Interviewer: We have a nanobody and its target, a MoaD family protein from Archaeoglobi.

The target sequence: MPRVKIKLFANLREIAGVKEDFVEAETLEEALREIIKKYPALEEKIFPDGELNKSLNIMVNGIHSELQKELREGDEIAIFPPVAGG

The starting nanobody: QVQLVESGGGVVQAGGSLRLSCAASGSNIVLYIRAWYRQAPGNVRRLVAAIMSDSGKTNYEDSVRGRFTISRDNAENTVSLQMNSLKPEDTAIYYCNVRYSRADSTDIYMSWGQGTQVTVSS

Modelled complex:
Amino acid sequence: MPRVKIKLFANLREIAGVKEDFVEAETLEEALREIIKKYPALEEKIFPDGELNKSLNIMVNGIHSELQKELREGDEIAIFPPVAGG
Amino acid sequence: QVQLVESGGGVVQAGGSLRLSCAASGSNIVLYIRAWYRQAPGNVRRLVAAIMSDSGKTNYEDSVRGRFTISRDNAENTVSLQMNSLKPEDTAIYYCNVRYSRADSTDIYMSWGQGTQVTVSS
Repeated sequence: MPRVKIKLFANLREIAGVKEDFVEAETLEEALREIIKKYPALEEKIFPDGELNKSLNIMVNGIHSELQKELREGDEIAIFPPVAGG
Repeated sequence: QVQLVESGGGVVQAGGSLRLSCAASGSNIVLYIRAWYRQAPGNVRRLVAAIMSDSGKTNYEDSVRGRFTISRDNAENTVSLQMNSLKPEDTAIYYCNVRYSRADSTDIYMSWGQGTQVTVSS
């Protein structure tokens, strides 16, 4: 199982109470579900009504990625809420 | 809002090299992700390369892997793209992109540069 870092930004940090943590997962979707197991309050923001929030910007090593993206050891996942402006 | 200034574009023969540079100006900004995108005529803007500002972790589009190198200088708030072994299909407008915050905000912002033309002639 790849060990990956998940970085949380803006209001997601406040909701989770941390700015980053590590999970083991083979895909982006698995990583998101693993972080939600650690910080259940994130579920409403990431999977409202059971479906991925399309307004989030979810990036693996700086690239927008789909839920089926395969992860590698040491990958960095960044989760940004919708950009505020400019 | 941060201002981005690209430089280094131009016309080059196939097989040649160019180095693009992008400087981010603005006080009290923290850059998180720096990237280069490109847009060829008639196509959508697509990612070329990205670099995580703190760790330096990189990612590349498959068609440029091994030929292009993204780098950053955190002291100067710059991102560069070394482009080697250029091909005619690399012809595009190249755009600098950053995701950042201001020191007094938790909000995440994104800015684009104006773009710099790269033309590779055969």

How does it sit?

Designer: Every structure and binding outcome here is computed, not measured, and numbering runs sequentially along each chain, without an antibody scheme. The binder's CDR1 rests on target Phe9, Gly62 and Phe80. CDR2 covers target Asn61 to Ile63, with binder Asp54 forming a salt bridge to Lys7 and Ser55 a hydrogen bond to Glu76. CDR3 runs across target Met59, Phe80 and Ala84. Each step makes a substitution in the reference, the best design so far.

Interviewer: How would you categorise K57H?

Designer: Affinity-reducing, by prediction. Binder Lys57, in CDR2, lies against target Asn61 and Glu76 and hydrogen-bonds to the backbone of Gly74. With histidine, the complex cannot be placed reliably. A shorter, mostly uncharged ring may be a poor stand-in for lysine beside this acidic stretch.

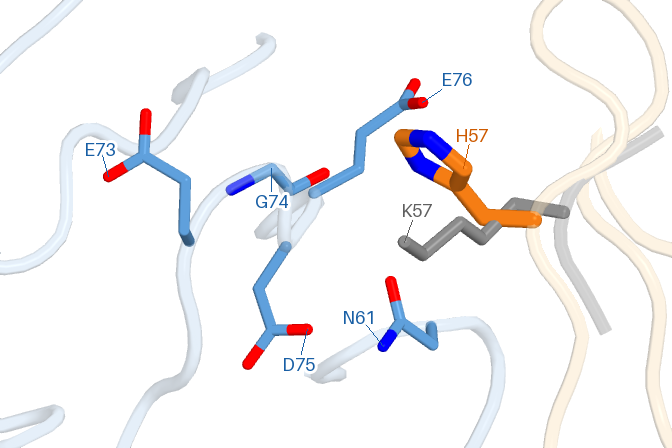
K57H near target Asn61, Gly74 and Glu76, with the old side chain gray, the new one orange and target residues blue. The close-ups each come from a single predicted structure, whose polar contacts are dashed; the text goes by what most predictions agree on, which may be fewer bonds.

Interviewer: Should Y109R go into affinity maturation?

Designer: It is optional, as predicted binding hardly moves. Binder Tyr109, in CDR3, touches target Ala84, while arginine finds no lasting partner. The backbone hydrogen bond from neighbouring Ile108 to Ala84 also goes, so neither contact seems essential.

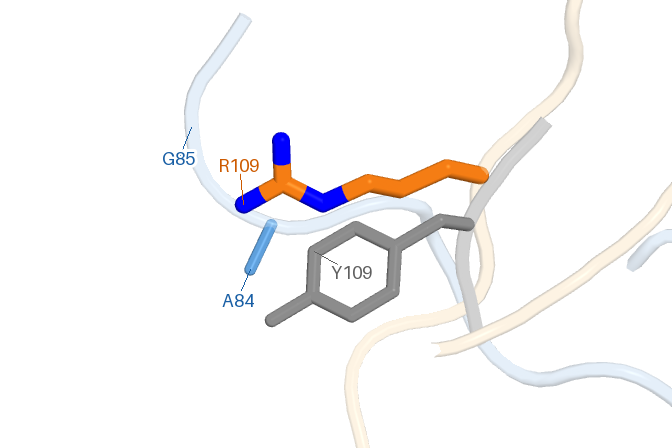
Y109R beside target Ala84 and Gly85.

Interviewer: Could K57M give the binder a tighter hold?

Designer: No, the predicted hold is looser, and the binding arrangement becomes uncertain. Methionine keeps much of lysine's length but has no amino group to offer target Gly74 or Glu76. A long, flexible chain alone appears insufficient.

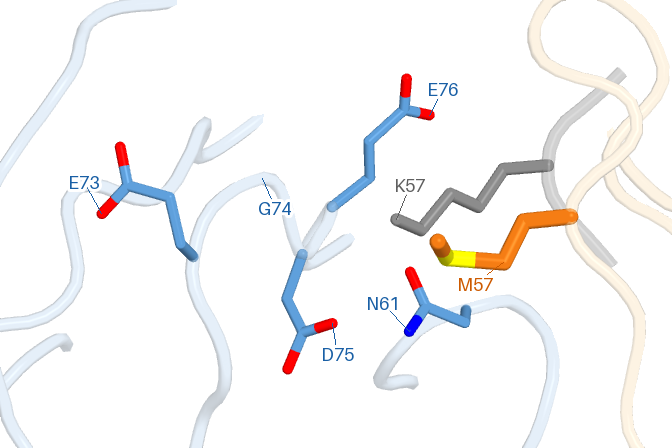
K57M with target Asn61 and Glu73 through Glu76.

Interviewer: Which category does K57A fall into?

Designer: It is computed to reduce affinity, again without a dependable model of the complex. Alanine removes both the charge and most of the chain that lies along target Asn61 and Glu76, so either loss could matter.

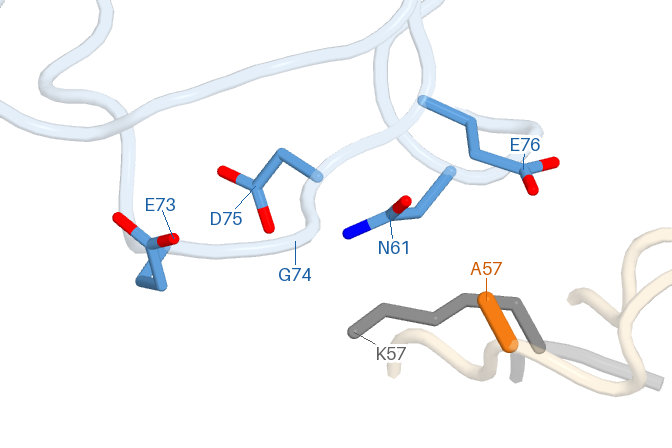
K57A near target Asn61, Gly74 and Glu76.

Interviewer: Is I108P one to take into maturation?

Designer: No, it is predicted to undermine binding. Binder Ile108 nestles against target Phe9 and Phe80 and makes that backbone bond to Ala84. The proline variant has no trustworthy placement. Since Y109R loses the bond harmlessly, I suspect poorer contact with the aromatic rings, or a constraint on the shape of CDR3.

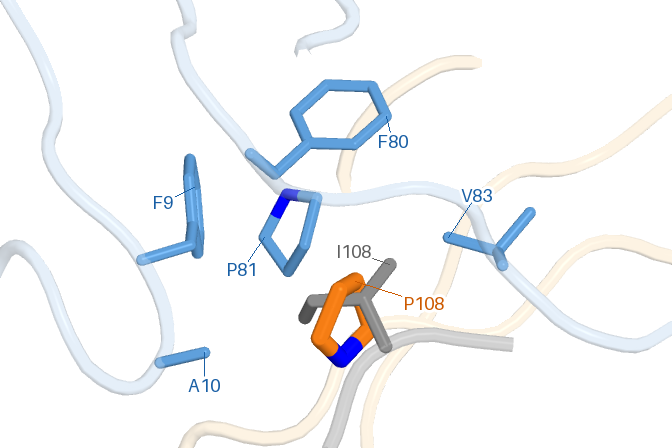
I108P among target Phe9, Ala10, Phe80, Pro81 and Val83.

Interviewer: Might T106L tighten the grip?

Designer: No, the modelled grip stays similar. Binder Thr106, in CDR3, touches target Ala10. Leucine keeps that contact and reaches Glu14, but a greasy side chain probably gains little from meeting an acidic one.

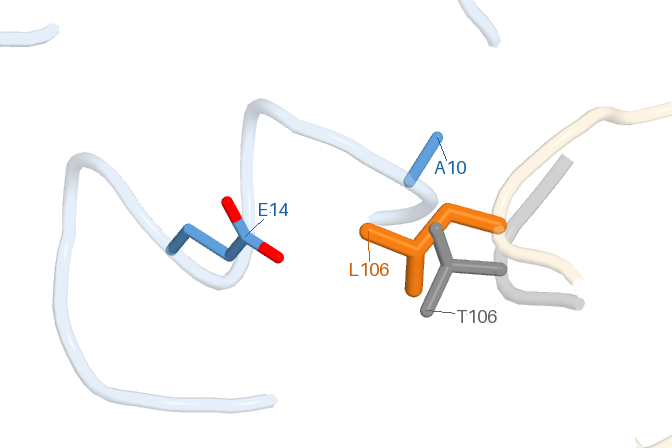
T106L beside target Ala10 and Glu14.

Interviewer: How do you classify I33N?

Designer: As lowering predicted affinity. Binder Ile33, in CDR1, sits against target Gly62 and Phe80, and asparagine leaves the docking in doubt. A polar amide is plausibly a poor match for a surface that offers an aromatic ring and few ways to replace its bonds to water.

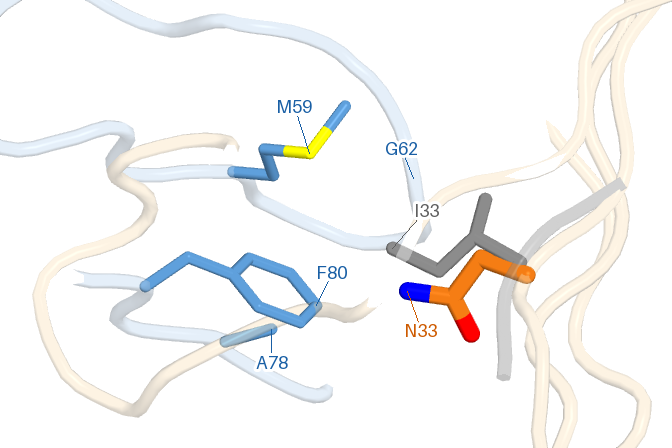
I33N, laid onto the earlier design's pose, with target Met59, Gly62, Ala78 and Phe80.

Interviewer: Does T58E belong in the maturation round?

Designer: You could take it or leave it, since computed binding is about the same. Binder Thr58, in CDR2, only grazes target Asn61, and glutamate makes no consistent contact. Its charge seems to have nothing to act on.

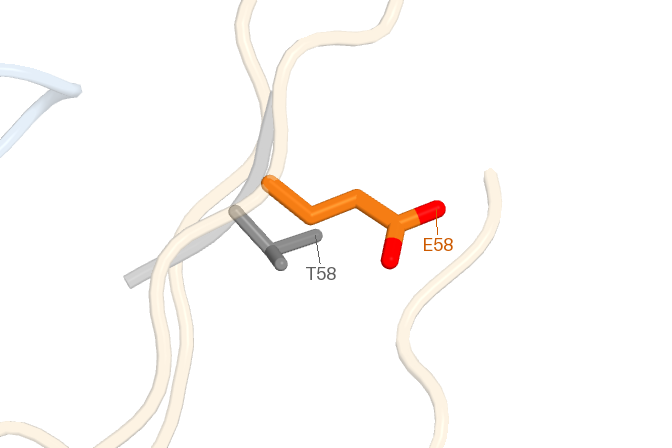
T58E, with no target residue close enough to be drawn.

Interviewer: Would K57S make for a firmer hold?

Designer: No, a far looser one is predicted, with no reliable bound arrangement. Serine can hydrogen-bond, but is probably too short to reach target Gly74 or cover Asn61 and Glu76. Histidine, methionine, alanine and serine all lack lysine's combination of reach and positive charge, which may be what this position needs.

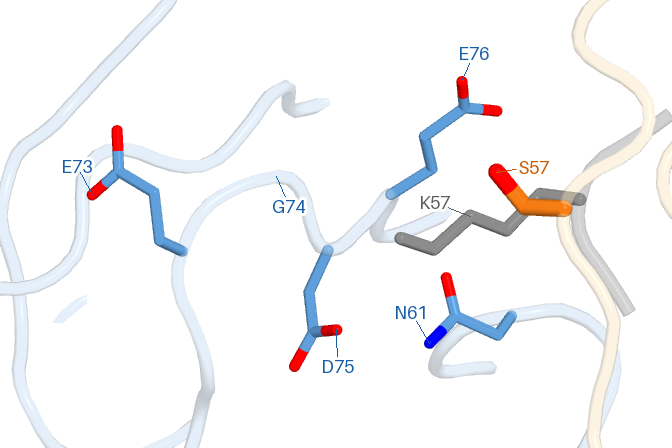
K57S with target Asn61 and Glu73 through Glu76.

Interviewer: What is the category for T106S?

Designer: Affinity-neutral, in the predictions. Serine touches target Ala10 just as threonine does, so the extra methyl group appears to contribute little.

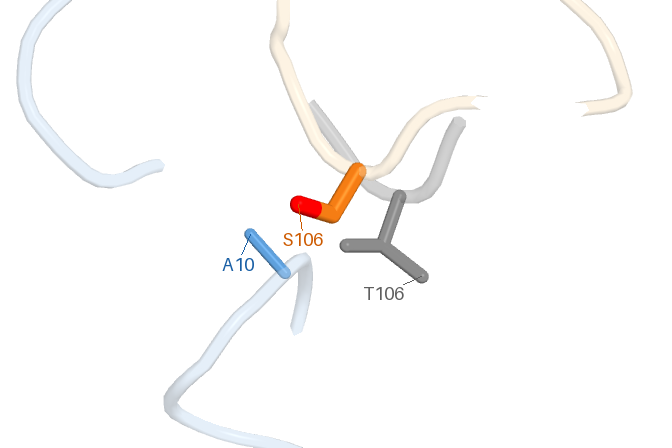
T106S next to target Ala10.

Interviewer: Should maturation include T106D?

Designer: That is optional, with little predicted effect on binding. Aspartate gives up the contact with target Ala10 and brings its negative charge close to Glu14, which this tolerant position seems to absorb. Binder Lys57 also loses its hydrogen bond to target Gly74, suggesting that the lysine's value goes beyond that bond.

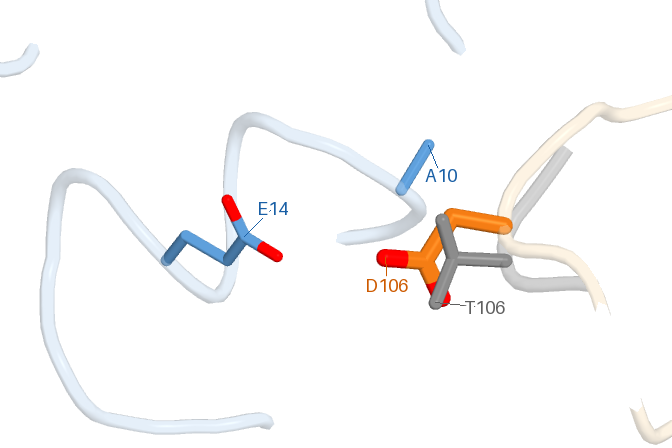
T106D near target Ala10 and Glu14.

Interviewer: Could R99E strengthen the hold?

Designer: No, the computed hold is much weaker. Binder Arg99, in CDR3, stretches over target Asn57, Met59 and Phe80. With glutamate, no convincing complex emerges. A carboxylate may be costly to bury against methionine and phenylalanine, whereas arginine offers them a longer chain and a broad, flat tip.

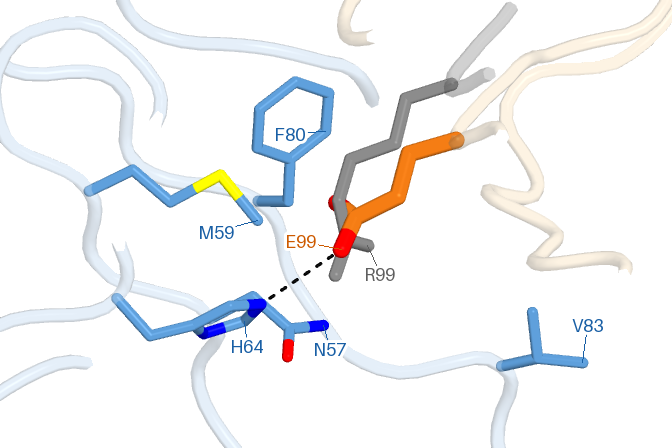
R99E facing target Asn57, Met59, His64, Phe80 and Val83.

Interviewer: And how would you class R99T?

Designer: Neutral for predicted affinity. Threonine keeps only target Phe80 from arginine's contacts. Elsewhere, binder Ile33 loses touch with Phe80 and binder Lys57 loses its bond to Gly74. Positive charge therefore seems unnecessary at this position, and glutamate's trouble more likely comes from the negative charge it introduces.

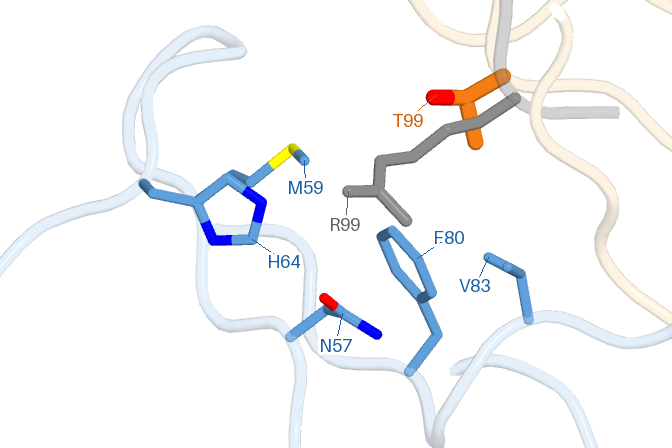
R99T with target Asn57, Met59, His64, Phe80 and Val83.

Interviewer: Should N59D go forward into maturation?

Designer: Yes, it gives a large predicted boost to binding and becomes the reference. Binder Asn59, in CDR2, rests against target Asn61 and Ile63. Aspartate keeps those contacts, hydrogen-bonds to Asn61 and forms a salt bridge with target Arg72. Binder Ile108 also gains contact with target Pro81, while Lys57 loses its bond to Gly74. The likely benefit is a complementary charge added with almost no change in shape.

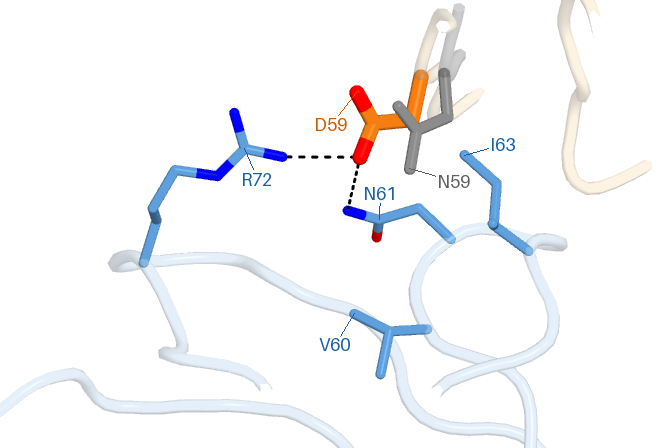
N59D among target Val60, Asn61, Ile63 and Arg72.

Interviewer: On that reference, could S55L give a tighter hold?

Designer: No, the modelled hold is far looser. Binder Ser55, in CDR2, hydrogen-bonds to target Glu76. Leucine presses against Lys5 and Glu76, and bonds to the latter only through backbone. New contacts appear nearby, including a salt bridge from binder Asp54 to target Lys5. However, binder Asp59 loses its contacts with Asn61, and binder Tyr32 parts from Phe80. My inference is that a bulky hydrophobe between charged residues shifts the fit unfavourably, despite the additions.

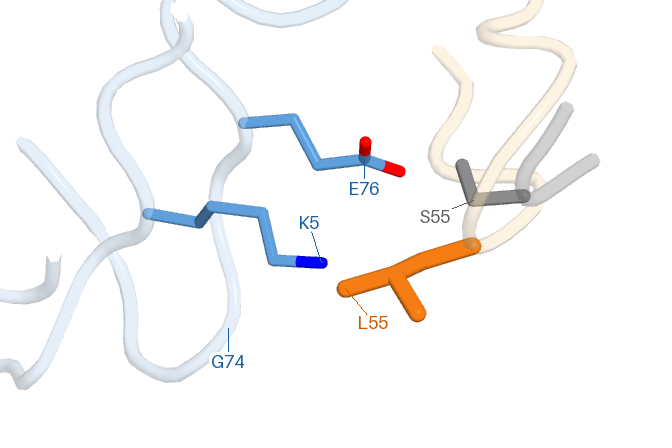
S55L beside target Lys5, Gly74 and Glu76.

Interviewer: Where would you place T58S?

Designer: Among the substitutions predicted to enhance affinity, so it joins N59D in the reference. Serine, like threonine, merely brushes target Asn61, and binder Asp59 actually loses its hydrogen bond and close contact with that residue. The contacts do not explain this gain.

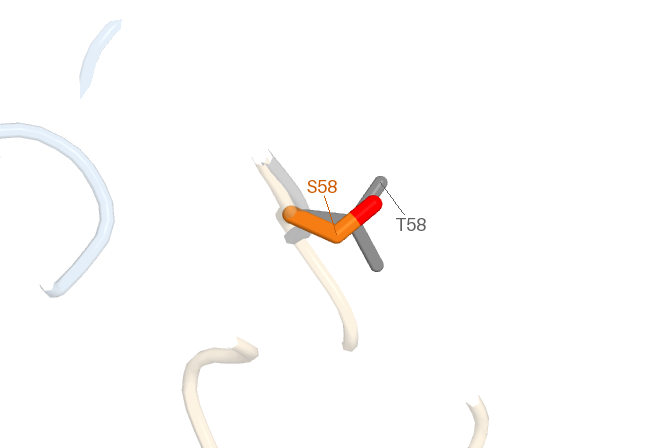
T58S, where no target residue lies near enough to be drawn.

Interviewer: Is R99W worth including in maturation?

Designer: Yes, it improves predicted binding and is carried forward. In the current reference, binder Arg99 touches target Met59 and Phe80. Tryptophan keeps both and extends to Asn57, His64 and Val83. Its broad, uncharged ring plausibly covers this largely nonpolar patch more fully than arginine or threonine can.

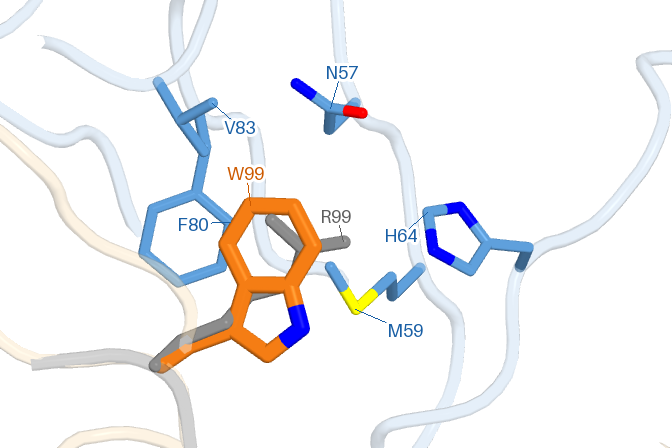
R99W against target Asn57, Met59, His64, Phe80 and Val83.

Interviewer: Which design comes out best overall?

Designer: The one combining N59D, T58S and R99W. It is predicted to bind far better than the start, with a confidently modelled interface.

Its sequence: QVQLVESGGGVVQAGGSLRLSCAASGSNIVLYIRAWYRQAPGNVRRLVAAIMSDSGKSDYEDSVRGRFTISRDNAENTVSLQMNSLKPEDTAIYYCNVWYSRADSTDIYMSWGQGTQVTVSS

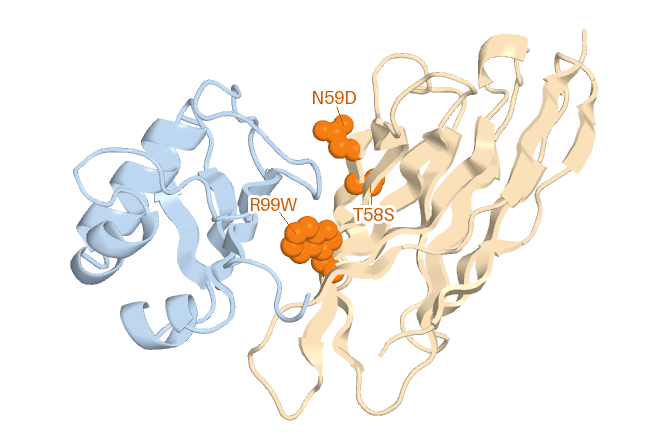
The whole final complex, with the target pale blue, the binder pale orange and the side chains that differ from the start as orange spheres.

Interviewer: What does this target want from a binder?

Designer: The predictions favour nonpolar cover over target Phe9, Met59 and Phe80, supplied by isoleucines at binder positions 33 and 108 and tryptophan at 99, with Tyr32 alongside. In CDR2 they favour a polar arrangement, with small, hydrogen-bonding Ser55 and long, positive Lys57 near target Glu76. Binder Asp54 pairs with target Lys7, though no substitution tests it.

Aspartate is favoured at binder position 59, but its only clear contact in the final model is target Ile63, so the salt bridge explanation remains tentative. Serine is preferred at 58 for unclear reasons, while 106 and 109 tolerate the changes tried without gaining from them. The predictions argue against replacing binder Lys57, or introducing asparagine at 33, leucine at 55, glutamate at 99 or proline at 108.